# Mutating a minibinder against a Bacteroidota peroxiredoxin

The target was a thioredoxin-dependent peroxiredoxin from Bacteroidota.

Target sequence: MKKMEVGSKVPTFELNDQNGQQFKLETVLGKKNLVIYFYPKDDSPGCTKEACSFRDQFEVFADADAMIIGISAQSVESHLEFAKKHRLNYTLLSDTGNKVRNLFGVPSSLFGLIPGRVTYVVNKEGKIAYLFNSQIQAQKHVDEALRIIQELR

Starting binder: MKKKKISKKELLRAIKSIIKEFKENGFPEDIIIALEDIYSYLKDLYPSDEVYGSILDRLYMVVKELKKLR

Structure prediction before any mutation:
């Protein structure tokens, strides 16, 4: 399996969240709507804009029975600092070896210069309902995820 | 393209210079932010010294494409 596309069944995985607790995707996969977004690096300007925008819409996602999950290669400690600094109220997962990024086949960005920025919306069948790939349009990741999640309700 | 040996410091200086140029020429903020993301990522990247030249080459390819979005 090379890339996730609409209709793909999402593989399960386990990573530590920003509080050092093990997060098992299987506990929510197929049970809730999921917004899984991969971002390049904690506390860069674009990643901050994207993360804060997801935070600002948290209640709308929650009302649509959707869980927001951010994933990047930085450590648990880095994620905690990022979440505290910007009051991020959702799950950030530490993928230090890029194992989960590679499992999803997340494409690189900008001629391979930095890790790709991709958002996956996963329905209650555990399948990709939508994906959005853009390094530049940080806000649009949130706008598109919100549009789709409200259609899934 | 032939390998060019540059330091990380030189690479980061080049990126800062590019960001300054884009700001002075009134490029959209999203484009500026994308360049700042590149700076932030590369600042904490520690590849072998020989890779920085290849990274710089790709940076200039990115810059060329971003200038088309003006």
């Amino acid at each position: 399996m090379k890339k996730m596309e609409v209709g793909s069944k999402v593989p399960t995985f386990e990573l530590n969240d920003q509080n050092g607790q093990q997060f098992k995707l299987e506990t929510v996969l197929g049970k809730k709507n999921l917004v899984i977004y991969f971002y390049p690096k904690d506390d860069s300007p674009g990643c901050t804009k994207e993360a804060c925008s997801f935070r600002d819409q948290f209640e709308v996602f929650a009302d649509a029975d959707a869980m927001i999950i951010g994933i990047s290669a930085q450590s648990v400690e880095s994620h905690l600092e990022f979440a505290k600094k910007h009051r991020l109220n959702y799950t950030l997962l530490s993928d230090t070896g890029n194992k989960v990024r590679n499992l999803f086949g997340v494409p690189s960005s900008l001629f391979g210069l930095i890790p790709g920025r991709v958002t996956y919306v996963v329905n209650k069948e555990g399948k990709i309902a939508y994906l959005f790939n853009s390094q530049i349009q940080a806000q649009k990741h949130v706008d598109e995820a919100l549009r789709i999640i409200q259609e899934l309700r | 393209m032939k390998k060019k040996k540059i330091s990380k410091k030189e690479l980061l200086r080049a990126i800062k210079s590019i960001i300054k140029e884009f700001k002075e020429n009134g490029f959209p903020e999203d484009i500026i932010i994308a360049l700042e993301d590149i700076y932030s990522y590369l600042k904490d990247l520690y590849p072998s010294d020989e890779v920085y030249g290849s990274i710089l080459d790709r940076l200039y390819m990115v810059v060329k494409e971003l200038k088309k979005l003006r």

All structures and binding outcomes here are computed predictions, with no affinity measurements behind them.

## Candidate 1

The binder's aspartate 37 was mutated to glutamate, tyrosine 41 to lysine and methionine 61 to proline. Predicted binding was far weaker, and no reliable complex emerged. Asp37 had hydrogen-bonded to the target's Ser44 and Gly46 backbone and formed a salt bridge with its Arg117. Binder Tyr41 had rested against target Lys41, Ile114 and Pro115. Losing that ring may have hurt, as may placing proline within a helix.

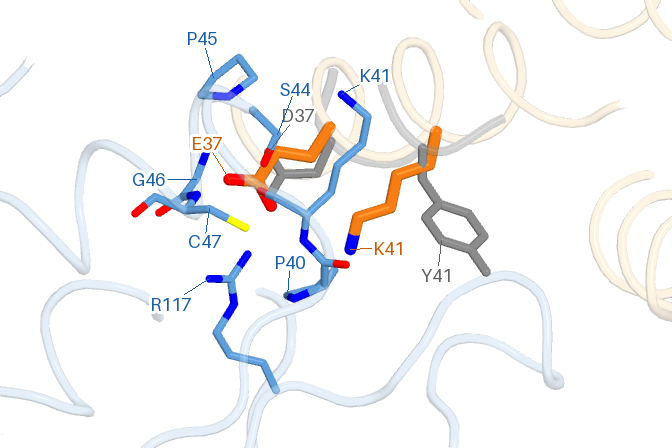
Aspartate 37 to glutamate and tyrosine 41 to lysine on the earlier pose, near target Lys41, Ser44 and Arg117, with old side chains gray, new ones orange and target residues blue. Dashes in these pictures mark polar contacts in a single prediction; only those that persist from model to model count as bonds in the text.

## Candidate 2

Changing serine 40 to threonine, leucine 42 to alanine and leucine 66 to arginine had a strongly negative predicted effect. The binder could no longer be placed with confidence. Its Ser40 had hydrogen-bonded to target Lys41, while the leucines had only grazed target Leu113 and Ile136. They may have mattered more for holding the binder's own helices together.

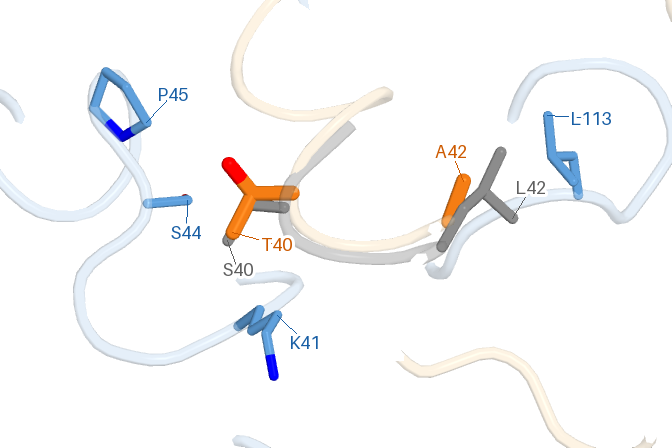
Serine 40 to threonine and leucine 42 to alanine, with target Lys41, Ser44 and Leu113.

## Candidate 3

Phenylalanine 27 became tyrosine, arginine 58 glutamine, methionine 61 arginine and valine 62 serine. The set was predicted to be tolerated, but brought no gain and was not kept.

Binder Gln58 hydrogen-bonded to the backbone of target Phe111, where arginine had bonded to Gly112. Binder Arg61 lay against Phe111 as methionine had, and Ser62 traded contact with that ring for a hydrogen bond to the target's Leu110 backbone. Position 27 made no lasting contact either way. This greasy target loop apparently accepted polar partners that could reach its backbone.

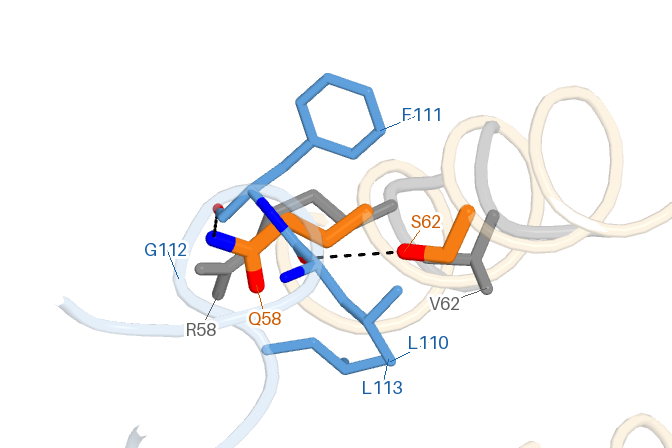
Valine 62 to serine and arginine 58 to glutamine, with target Leu110 through Leu113.

## Candidate 4

With isoleucine 31 changed to valine, tyrosine 41 to aspartate, leucine 42 to isoleucine and arginine 58 to methionine, the design was a much poorer predicted binder. Its placement was uncertain. A short, charged aspartate seems ill suited to covering the target's Ile114 and Pro115 as tyrosine had. Methionine also lacked the polar end of binder Arg58, so the cause may have been shared.

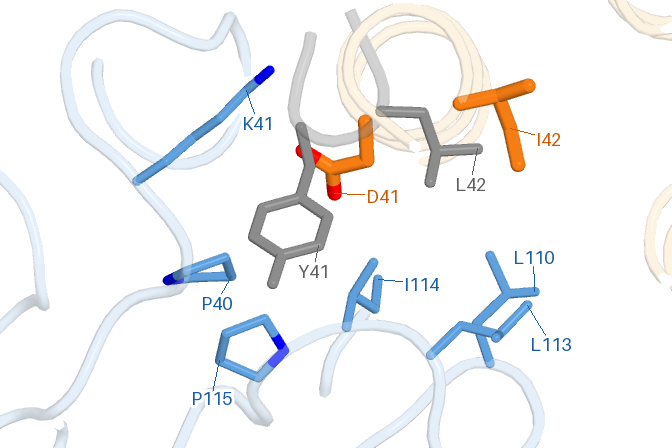
Tyrosine 41 to aspartate and leucine 42 to isoleucine, with target Leu113, Ile114 and Pro115.

## Candidate 5

This candidate took aspartate 37 to serine, leucine 59 to isoleucine, glutamate 65 to asparagine and leucine 66 to histidine. The modelled interaction got much weaker, leaving no dependable structure. Serine had no charge to pair with target Arg117. The binder's Leu59 and Glu65 had touched target Leu113 and Phe111, so both of its interface helices were altered at once.

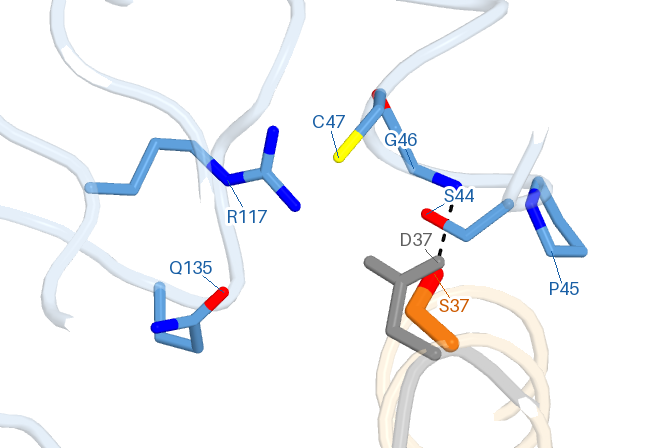
Aspartate 37 to serine, with target Ser44, Gly46 and Arg117.

## Candidate 6

Mutating tyrosine 41 to alanine, aspartate 44 to glycine and methionine 61 to alanine was predicted to be severely damaging. No trustworthy complex was found. Together the mutations removed the binder's aromatic ring, its salt bridge from Asp44 to target Lys41, and the methionine beside target Phe111. Glycine may also have loosened the helix.

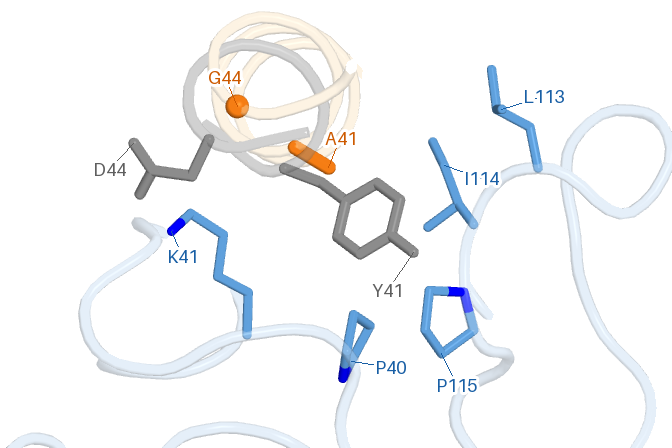
Tyrosine 41 to alanine and aspartate 44 to glycine, with target Lys41, Ile114 and Pro115.

## Candidate 7

Tyrosine 41 went to tryptophan, arginine 58 to threonine, leucine 59 to serine and methionine 61 to valine. Predicted binding was far weaker, with no settled binding mode. Tryptophan remained aromatic but may have been too large for tyrosine's place. Alternatively, the shorter side chains on the binder's third helix may have lost their hold on target Phe111 and Leu113.

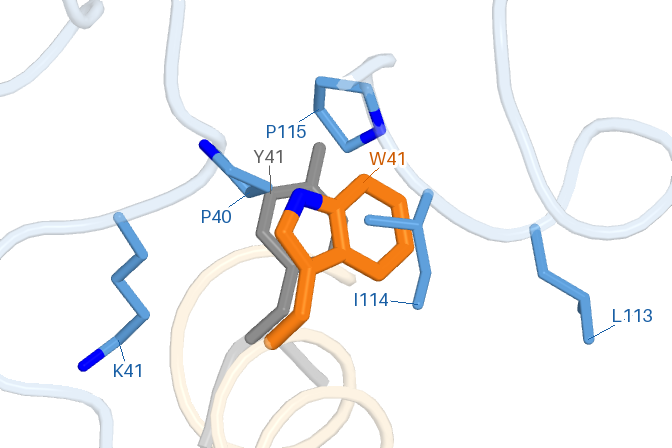
Tyrosine 41 to tryptophan, with target Lys41, Ile114 and Pro115.

## Candidate 8

Alanine 34 was mutated to valine, glutamate 36 to glutamine and serine 54 to glutamine. The predicted effect was positive, and this candidate replaced the starting design as the running best.

Binder Val34 sat against target Ile136, which alanine had only brushed, and binder Val62 gained contact with target Leu113. The binder's Gln36 stayed beside target Pro45, while position 54 still had no regular partner. Fuller hydrophobic contact at 34 is a plausible explanation, although that mutation was not tested alone.

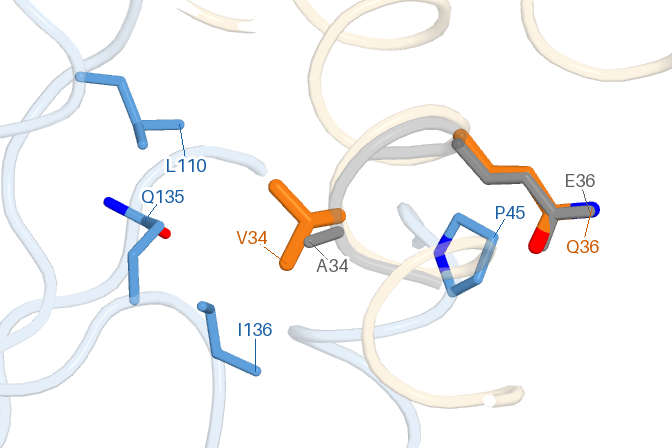
Alanine 34 to valine and glutamate 36 to glutamine, with target Pro45, Gln135 and Ile136.

## Candidate 9

Isoleucine 38 to threonine, arginine 58 to aspartate, valine 62 to arginine and glutamate 65 to aspartate made a much poorer predicted binder than the running best. Binder Thr38 lost target Leu110, and Asp65 fell short of target Phe111. Binder Arg62 hydrogen-bonded to the Phe111 backbone but gave up the target's Leu110 and Leu113, which Asp58 scarcely reached. The new bond apparently could not offset the exposed hydrophobic surface.

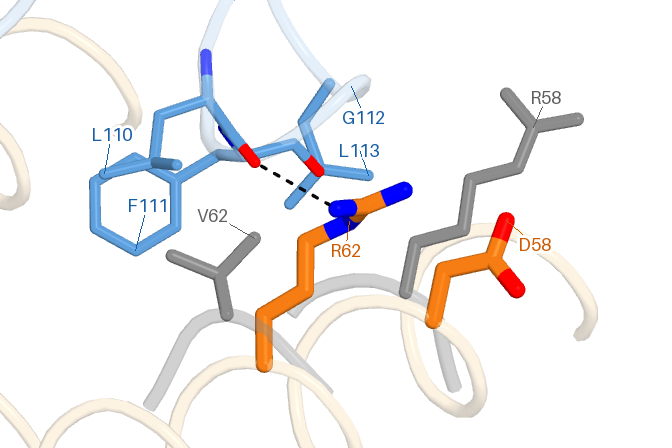
Valine 62 to arginine and arginine 58 to aspartate, with target Leu110 through Leu113.

## Candidate 10

When aspartate 37 became glutamate, serine 40 lysine and leucine 66 phenylalanine, the modelled interaction got weaker. Binder Glu37 kept aspartate's polar contacts and added a bond to the target's Cys47 backbone, while Phe66 reached target Leu110. Binder Lys40 exchanged serine's hydrogen bond to target Lys41 for one to the Asp43 backbone, and binder Gln36 left target Pro45. With gains beside losses, the contacts did not clearly explain the decline.

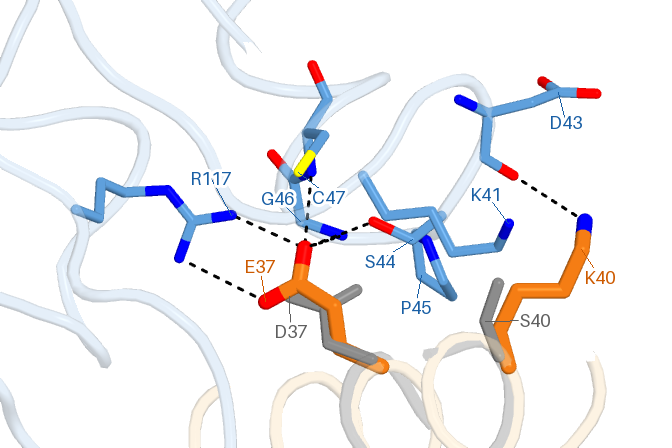
Aspartate 37 to glutamate and serine 40 to lysine, with target Lys41, Asp43, Cys47 and Arg117.

## Candidate 11

Here glutamine 36 returned to glutamate, alongside aspartate 37 to glutamine, arginine 58 to aspartate and leucine 59 to isoleucine. The predicted effect was strongly negative, and the binder's position became unreliable. Glutamine at 37 could offer hydrogen bonds but no salt bridge to target Arg117. Isoleucine at 59, branched close to the backbone, may also have fitted target Leu113 less well than leucine.

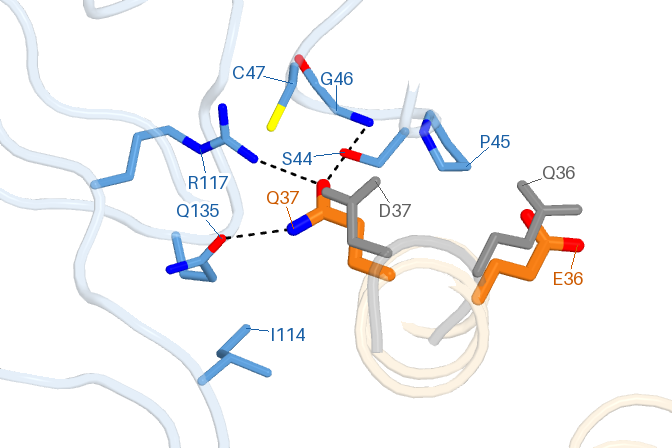
Aspartate 37 to glutamine and glutamine 36 to glutamate, with target Ser44, Pro45 and Arg117.

## Candidate 12

Valine 34 to serine, glutamine 36 to glutamate, methionine 61 to lysine and valine 62 to leucine were together predicted to be damaging. The binder's Ser34, Glu36 and Lys61 only skimmed target Ile136, Pro45 and Phe111, respectively, and its Ile38 lost target Ile114. Binder Leu62 kept valine's partners, and Arg58 moved closer to target Phe111 and Leu113. Thinner hydrophobic contact in several places probably outweighed that gain.

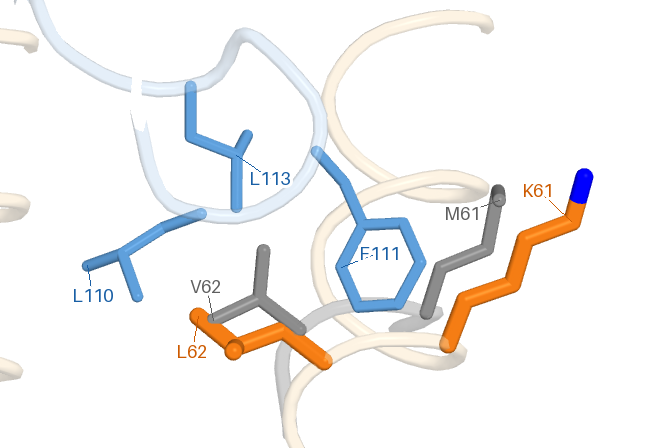
Valine 62 to leucine and methionine 61 to lysine, with target Leu110, Phe111 and Leu113.

## Candidate 13

Predicted binding was far weaker after aspartate 37 was changed to alanine, leucine 42 to glutamine and glutamate 65 to arginine. Binder Ala37 lost aspartate's bonds to target Ser44, Gly46 and Arg117, and Arg65 no longer stayed on target Phe111. Binder Gln42 gained a hydrogen bond to the target's Leu113 backbone, and Tyr41 and Arg58 also met that leucine. These additions seemingly could not replace the polar network at 37.

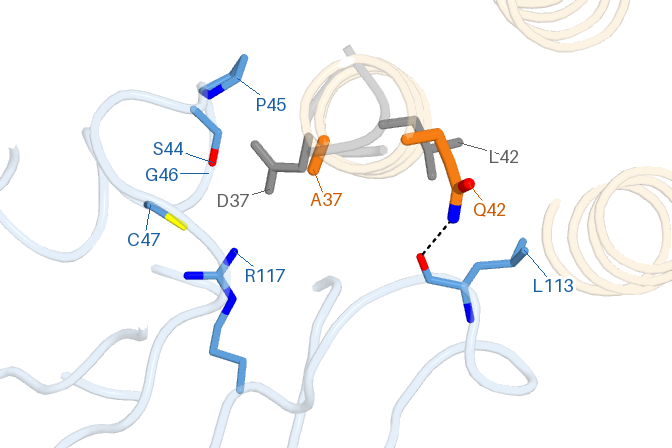
Aspartate 37 to alanine and leucine 42 to glutamine, with target Ser44, Gly46, Leu113 and Arg117.

## Candidate 14

The mutations were isoleucine 31 to leucine, valine 34 to alanine, arginine 58 to lysine and methionine 61 to arginine. The modelled interaction got much weaker, and the binder shifted on the target. Its Leu31 hardly reached target Ile136, and its Arg61 left target Phe111. Although binder Tyr41 found a hydrogen bond to target Arg117, binder Ile38 lost the target's Leu110, Leu113 and Ile114. Arginine 61 had been tolerated in candidate 3, so the shift probably reflected the combination.

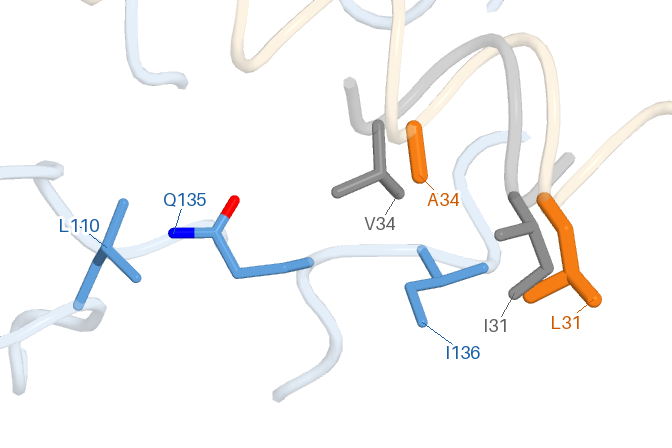
Valine 34 to alanine and isoleucine 31 to leucine, with target Leu110, Gln135 and Ile136.

## Candidate 15

Aspartate 30 became lysine, isoleucine 31 leucine, leucine 42 tyrosine and valine 62 serine. The result was a better predicted binder and became the running best.

Binder Tyr42 lay against target Leu113 and hydrogen-bonded to its backbone, where leucine had made only glancing contact. Binder Ser62 gave up target Phe111 and Leu113 but again bonded to the Leu110 backbone. The binder's Lys30 and Leu31 stayed on target Ile136, its Val34 reached target Gln135 and its Arg58 settled against Leu113, though Ile38 lost Leu110. Pairing backbone hydrogen bonds with close packing may explain the gain, but no mutation could be credited alone.

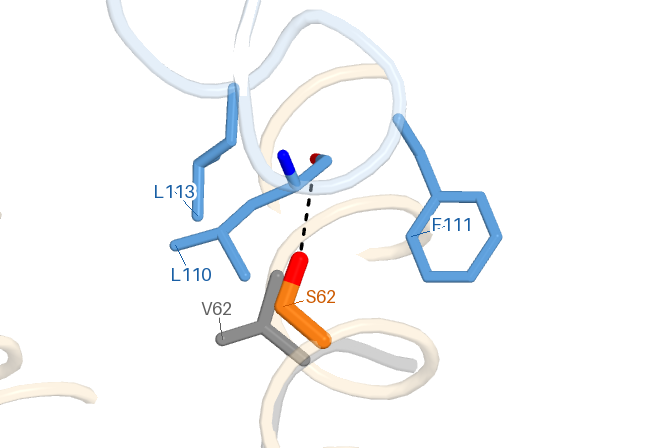
Valine 62 to serine, with target Leu110, Phe111 and Leu113.

## Candidate 16

Aspartate 37 to glutamine, tyrosine 41 to glutamate, methionine 61 to valine and serine 62 to aspartate were predicted to be severely damaging. No credible complex remained. The binder lost both its charge partner for target Arg117 and its ring against target Ile114 and Pro115. Aspartate at 62 also lacked the hydroxyl that had presumably donated a hydrogen bond to the target's Leu110 backbone.

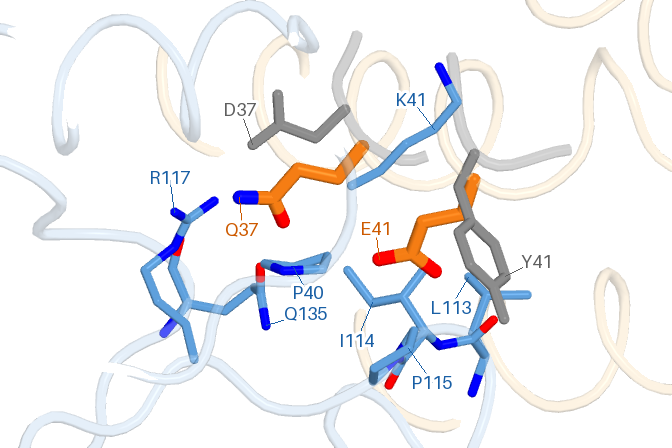
Aspartate 37 to glutamine and tyrosine 41 to glutamate on the earlier pose, with target Ile114, Pro115 and Arg117.

## The final design and what the target wants

Candidate 15, which also carried the mutations of candidate 8, was the best overall. Its predicted binding was far stronger than the starting design's, and its interface was modelled with confidence.

Final binder: MKKKKISKKELLRAIKSIIKEFKENGFPEKLIIVLQDIYSYYKDLYPSDEVYGQILDRLYMSVKELKKLR

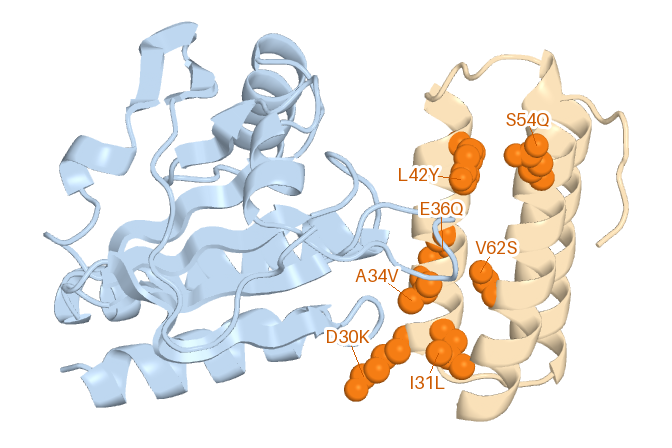
The final complex, with the target pale blue, the binder pale orange and side chains that differ from the start as orange spheres.

The predictions favored aspartate at binder position 37, facing target Ser44, Gly46 and Arg117, and tyrosine at 41, against target Lys41, Ile114 and Pro115. Every candidate that replaced either fared worse, though always with other mutations present. Beside them, the binder's Ser40 and Asp44 supplied a hydroxyl and a negative charge for target Lys41.

Along the target's Leu110 to Ile114 loop, the predictions favored nonpolar cover from binder Ile38, Leu59 and Met61, long side chains at 58 and 65, and backbone hydrogen bonds from Tyr42 and Ser62. At the other edge, they favored the binder's nonpolar Leu31 and Val34 against target Ile136, with Ile33 and Gln36 beside target Pro45.

The changes to avoid, on these predictions, were removing the charge at binder position 37, replacing the tyrosine at 41, putting charged residues at 62 and trimming the side chains that covered the target's hydrophobic loop. A new hydrogen bond did not rescue candidates that gave up those features.